The target is an IDEAL domain-containing protein from Paenibacillaceae, or possibly one domain of it. Its site is a mostly helical surface of hydrophobic, polar and charged side chains, which a nanobody meets with its three binding loops, CDR1, CDR2 and CDR3.

Target sequence: MNNISKQAIWQAVNSDEYGDWLVEIAQEHTRLARELIVNKHLTDENKEIFAARIEQLRKERDSILRQFEGR

Starting nanobody: ELQLVESGGGLVQAGGSLTVSCAASGDIFIILLMGWSRQAPGKERELVAEIYARGDINYADTVKGRFTISRDNAKNTLYLQMNSLKPEDTAMYYCAALTLDDSVDFGLHWGQGTQVTVSG

In silico complex, binder last:
């Protein structure tokens, strides 16, 4: 994401269509990122699944924020 | 840098009430979610209550009907009103904020905690 303003991000977070979705993305991203750091029992397969899900969540975040670019 | 400072913890009798507060200060981030988690000795930290930027609220089943989360945006302060307290509510209570910064990075910020002890 290039050059998105704080105002645009604030509008996305407060939007009826996307605000709750952004919170859910952030919560799941944070949970998975924490698991990769602190859970010493993750298999290599589970680490790959978590990393792929994190990348998917980042793409969803960016797709949402793009709706508010230029506002 | 976002800072979270909890206050209002203390000793209270079973059946009593207590309100804890969390003041947010520092650099302005876009806050997606604020909430309370708690940790009793020898136990894992557990979610108690959370409030979304848009105002949606979620409570753990163990506190529904007894605890109320609220937010004063003018003071950047989060509250947890705890009623009908039980000894099982004894824990260190932590404030957390989930943020999105101007690089669109997510952040999770924790306070230092405030102790709530319920006797009887």
């Amino acid at each position: 994401m290039n050059n998105i303003s704080k105002q645009a991000i604030w509008q996305a977070v407060n939007s009826d269509e996307y605000g709750d979705w952004l919170v859910e993305i952030a919560q799941e991203h944070t949970r998975l990122a924490r698991e990769l750091i602190v859970n010493k029992h993750l298999t290599d397969e589970n680490k790959e699944i978590f990393a792929a899900r994190i990348e998917q969540l980042r793409k969803e975040r960016d797709s949402i924020l793009r709706q508010f670019e230029g506002r | 840098e976002l800072q979270l400072v909890e206050s209002g913890g203390g000793l209270v009798q079973a059946g009593g009430s207590l309100t804890v507060s969390c003041a947010a200060s520092g650099d302005i981030f876009i806050i997606l979610l604020m909430g309370w988690s708690r940790q009793a000795p020898g136990k894992e930290r557990e979610l108690v209550a959370e409030i979304y930027a848009r105002g949606d609220i979620n409570y753990a089943d163990t506190v529904k009907g007894r605890f109320t989360i609220s937010r004063d945006n003018a003071k950047n302060t989060l509250y947890l009103q705890m009623n009908s307290l039980k000894p099982e509510d004894t824990a260190m209570y932590y404030c957390a904020a989930l943020t999105l910064d101007d690089s669109v990075d997510f952040g999770l910020h924790w306070g230092q905690g405030t102790q709530v002890t319920v006797s009887g």

Every structure and binding outcome here comes from computation, not measurement. Numbering runs sequentially along each chain, without an antibody scheme. Each step makes replacements in the nanobody and is ranked against the running best, initially the starting design.

The first step pairs I30W in CDR1 with R54T in CDR2, and the modelled interaction gets far weaker. I30 lay against target K6, I9, W10 and V13, while R54 formed salt bridges with target D16 and D20. The variant cannot be placed reliably, so crowding by tryptophan and lost charge pairing are only possible causes.

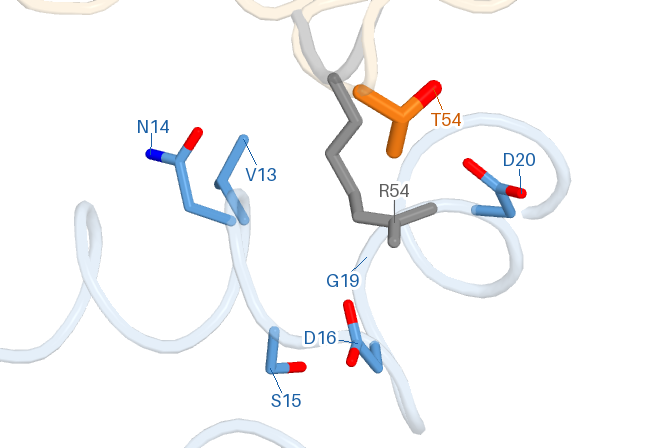
R54T laid onto the earlier pose near target V13, N14, S15, D16, G19 and D20, with the old side chain gray, the new orange and target residues blue. Throughout, dashed lines are the polar contacts of just the one model drawn; only those that persist from model to model count as bonds in the text.

L98T, in CDR3, scores far below the running best. Leucine rested on target A26 and Q27, and no dependable pose emerges with threonine. This design may rely on nonpolar contact that a shorter, more polar side chain cannot fully supply.

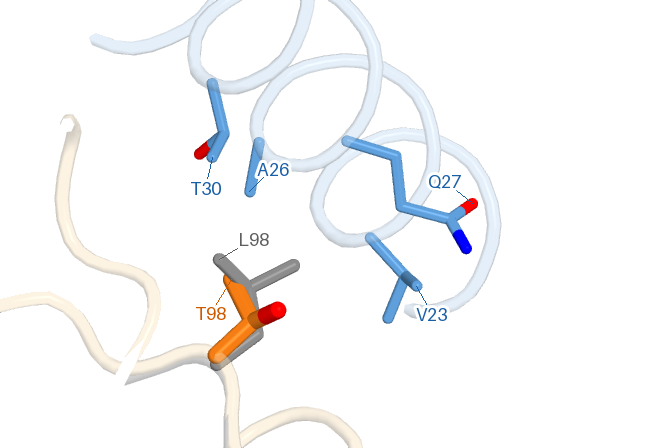
L98T on the earlier pose, beside target V23, A26, Q27 and T30.

V104Q, also in CDR3, leaves the modelled interaction about the same. Glutamine trades target M1 for N2 and I4, keeping contact with R61 and L65. The hydrogen bond to target R61 survives, as suits a bond made through the binder's backbone.

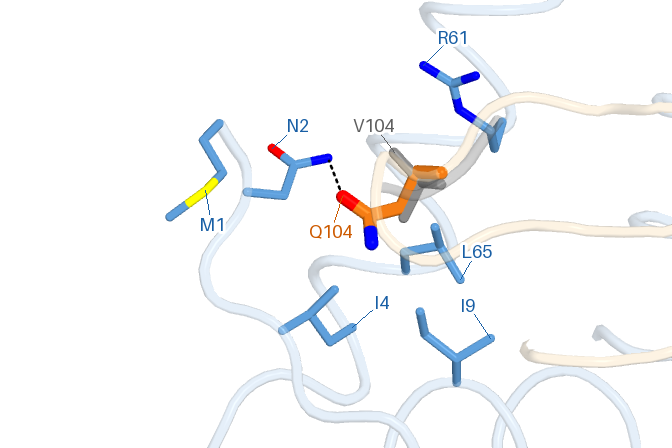
V104Q among target M1, N2, I4, R61 and L65.

L98S is computed to be strongly unfavorable. Serine has even less carbon than threonine to cover target A26 and Q27 as leucine did. That fits a loss of packing, although the variant's placement is too uncertain to confirm it.

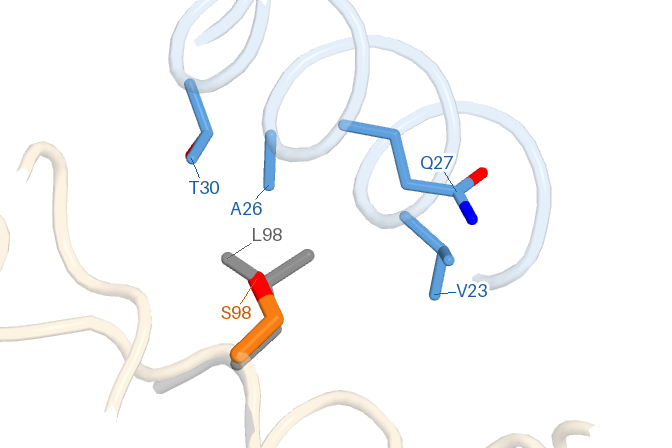
L98S on the earlier pose, beside target V23, A26, Q27 and T30.

I30V with R54N scores about level with the running best. Valine retains target I9 and V13, and binder F29 picks up target K6 and I9. Asparagine gives up arginine's salt bridges but hydrogen bonds to target D20 and the S15 backbone, so gains and losses may cancel.

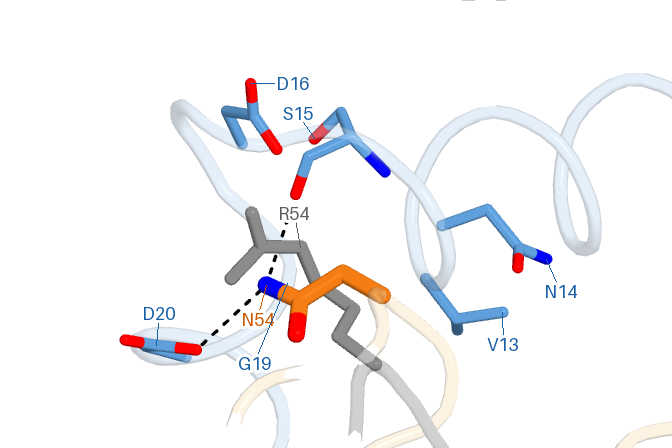
R54N near target N14, S15, D16 and D20.

I28D, in CDR1, is computed to be favorable and becomes the running best. Both side chains only graze target K6, so direct contacts do not explain the gain. A negative charge near that lysine could help at longer range.

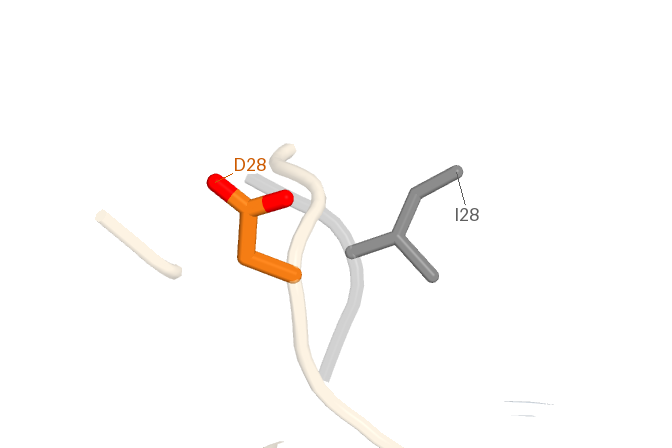
I28D, with the old binder laid onto the new pose and no target residue near enough to draw.

With I30V and the CDR3 replacement L100I, the modelled interaction gets stronger, and both are carried forward. Valine keeps target K6, I9, W10 and V13, position 100 keeps target I9 but leaves L65, and binder L32 gains target V23. The hydrophobic surfaces may fit together better, but neither replacement can be credited alone.

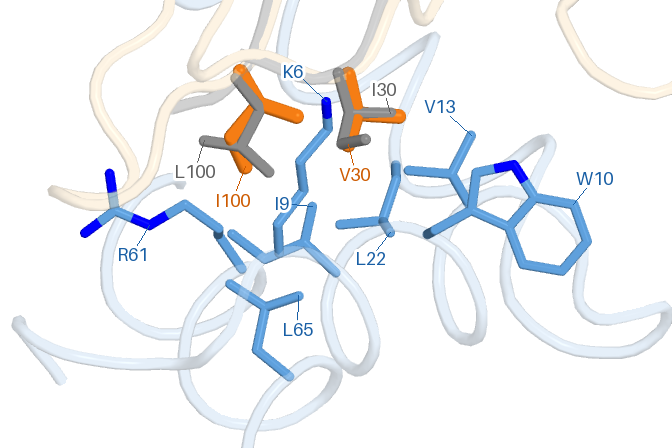
I30V and L100I with target K6, I9, W10, V13 and L65.

D56K, in CDR2, scores above the running best and is kept. Aspartate sat near the like charge of target D20, whereas lysine forms a salt bridge with target E24. Binder Y52 also gains contact and a hydrogen bond with E24. Reversing the charge plausibly turns repulsion from this acidic patch into attraction.

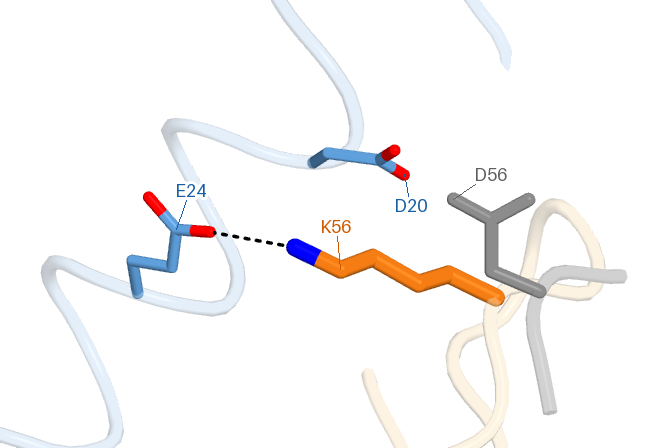
D56K beside target D20 and E24.

Combining E50L in CDR2 with I100M is computed to be unfavorable. Leucine cannot make glutamate's hydrogen bond to target Q27. Methionine reaches beyond target I9 to R61 and L65, while binder L32 loses target V23. Either the missing polar contact or the altered packing could be responsible.

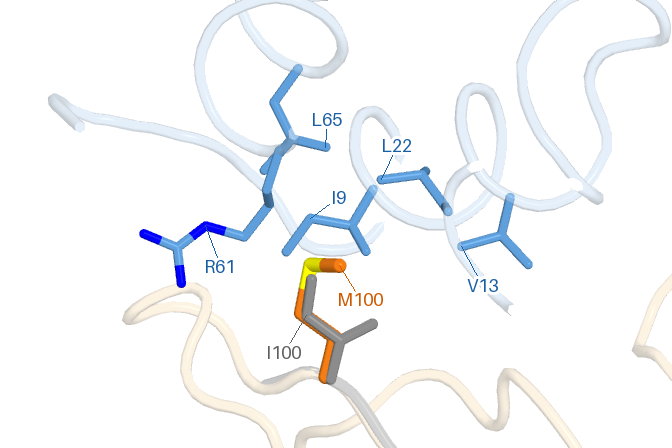
I100M among target I9, V13, L22, R61 and L65.

Y52W, in CDR2, is computed to be about neutral. Tryptophan covers target D20, V23 and E24 as tyrosine did, but the hydrogen bond to E24 disappears, along with binder K56's salt bridge. Those bonds seem dispensable here, suggesting that D56K may owe much to removing repulsion.

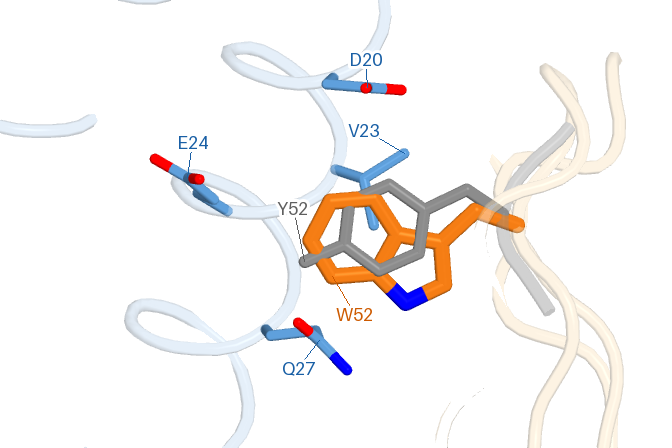
Y52W against target D20, V23, E24 and Q27.

Next door, A53L scores much like the running best. Alanine hardly reached target V13 and N14, and leucine settles onto V13. Binder V104 gains target I4 and I9, but binder V30 loses target I9 and V13, so packing appears merely redistributed.

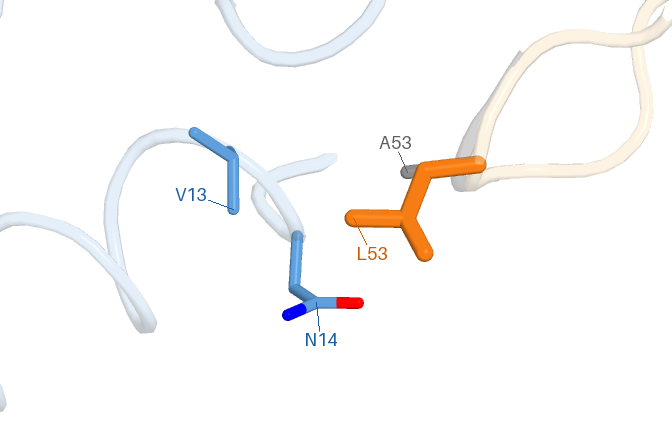
A53L beside target V13 and N14.

V30I with Y52R leaves the modelled interaction essentially unchanged. Isoleucine adds contact with target K6, and arginine forms salt bridges with target D20 and E24, where tyrosine lay. Meanwhile binder K56 loses its bridge to E24, and binder E50 its hydrogen bond to target Q27, perhaps offsetting the new pairings.

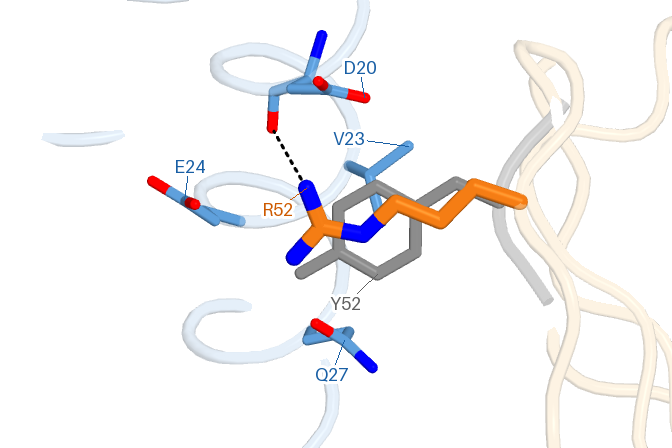
Y52R against target D20, V23, E24 and Q27.

F29R, in CDR1, makes no appreciable computed difference. Phenylalanine and arginine each just brush target K6, so this position probably lies too near the rim for the change to matter.

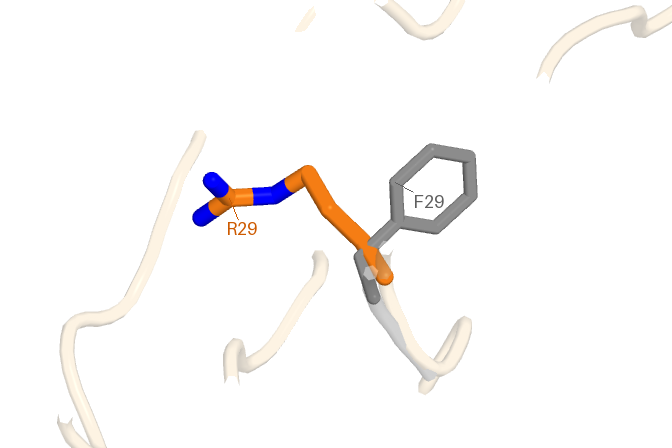
F29R, with no target residue within drawing range.

When I100F joins F106Y in CDR3, the modelled interaction gets far weaker. F106 nestled among target I25, A26, H29 and R61. Now the pose shifts, tyrosine lies against target L36 and I54, and binder V30 loses target I9, W10 and V13. F100 adds target R61 and L65, but the new contacts do not compensate. Extra bulk at 100, the hydroxyl at 106, or both may disrupt the fit.

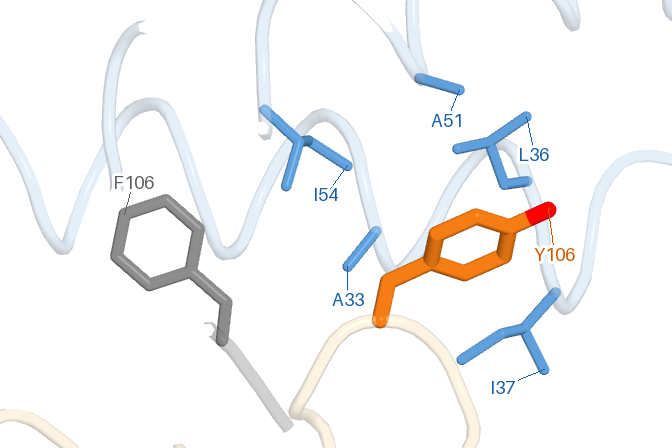
F106Y near target A33, L36, I37, A51 and I54, with the old binder laid onto the new pose.

Y52F with R54N scores below the running best. Phenylalanine lacks the hydroxyl that bonded to target E24, and binder K56 switches from E24 to target D20. Asparagine loses the salt bridge to target D16 and much of arginine's packing. Similar losses were tolerated separately in earlier steps, so the cost may lie in their combination.

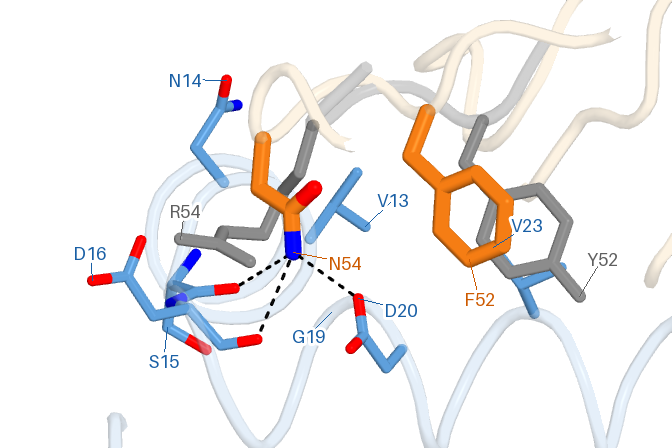
R54N and Y52F with target N14, S15, D16, D20 and V23.

V104M scores on a par with the running best. Methionine exchanges target M1 for I4 and D62, retaining R61, L65 and the backbone hydrogen bond. As with glutamine, the side chain's identity seems to matter little.

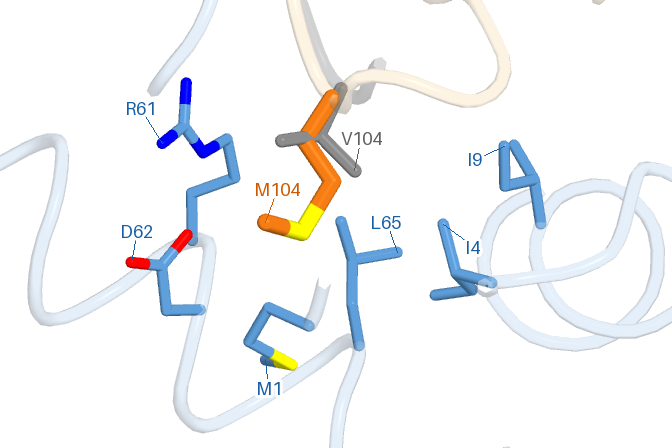
V104M among target M1, I4, R61, D62 and L65.

D28Y with L98T is computed to be roughly neutral and is not kept. Tyrosine finds no lasting contact where aspartate grazed target K6, and threonine holds target A26 but loses Q27. Binder F29 gains target K6 and I9. L98T alone was very costly in the starting design, so the replacements kept since, or D28Y itself, may cushion it.

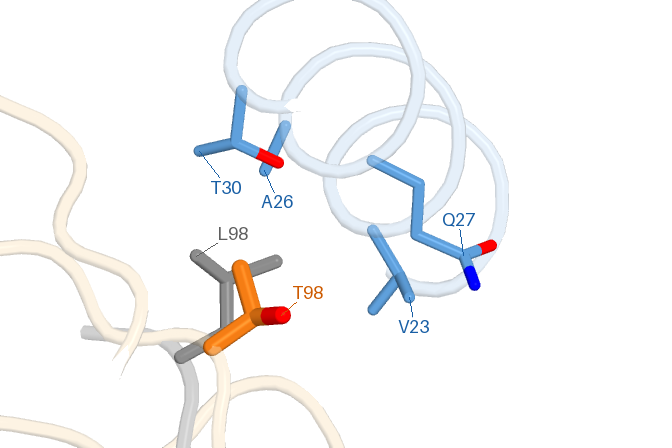
L98T beside target V23, A26, Q27 and T30.

The best design overall carries I28D, I30V, D56K and L100I. It scores far above the start, with a confidently predicted interface.

Final nanobody: ELQLVESGGGLVQAGGSLTVSCAASGDDFVILLMGWSRQAPGKERELVAEIYARGKINYADTVKGRFTISRDNAKNTLYLQMNSLKPEDTAMYYCAALTIDDSVDFGLHWGQGTQVTVSG

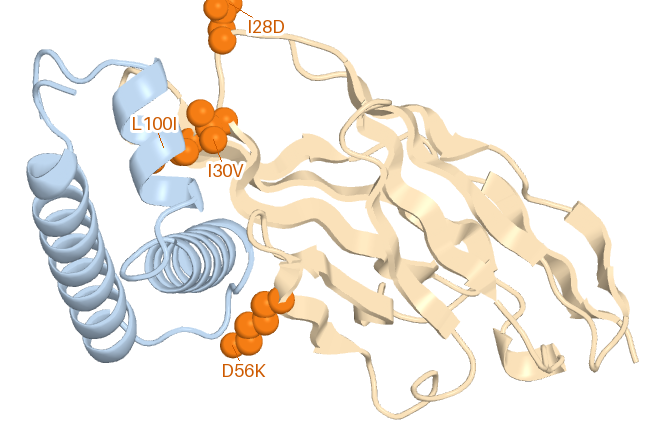
The whole complex, with the target pale blue, the binder pale orange and side chains that differ from the start as orange spheres.

The predictions favor compact hydrophobic side chains around target I9, W10 and V13, supplied by binder V30, L32 and I100. Further along, they favor binder L98 over target A26 and Q27, E50 hydrogen bonding to that glutamine, and F106 against target I25, A26, H29 and R61. The target's acidic D16, D20 and E24 suit positive charge from binder R54 and K56, with tyrosine or tryptophan at 52. Aspartate is preferred to isoleucine at binder position 28, while 29, 53 and 104 tolerate the replacements tried.

The predictions argue against negative charge at binder position 56 and, depending on background, small polar residues at 98. Large side chains at 30 or 100, leucine at 50, tyrosine at 106 and trimming 52 and 54 together also warrant caution, though that evidence comes only from paired replacements.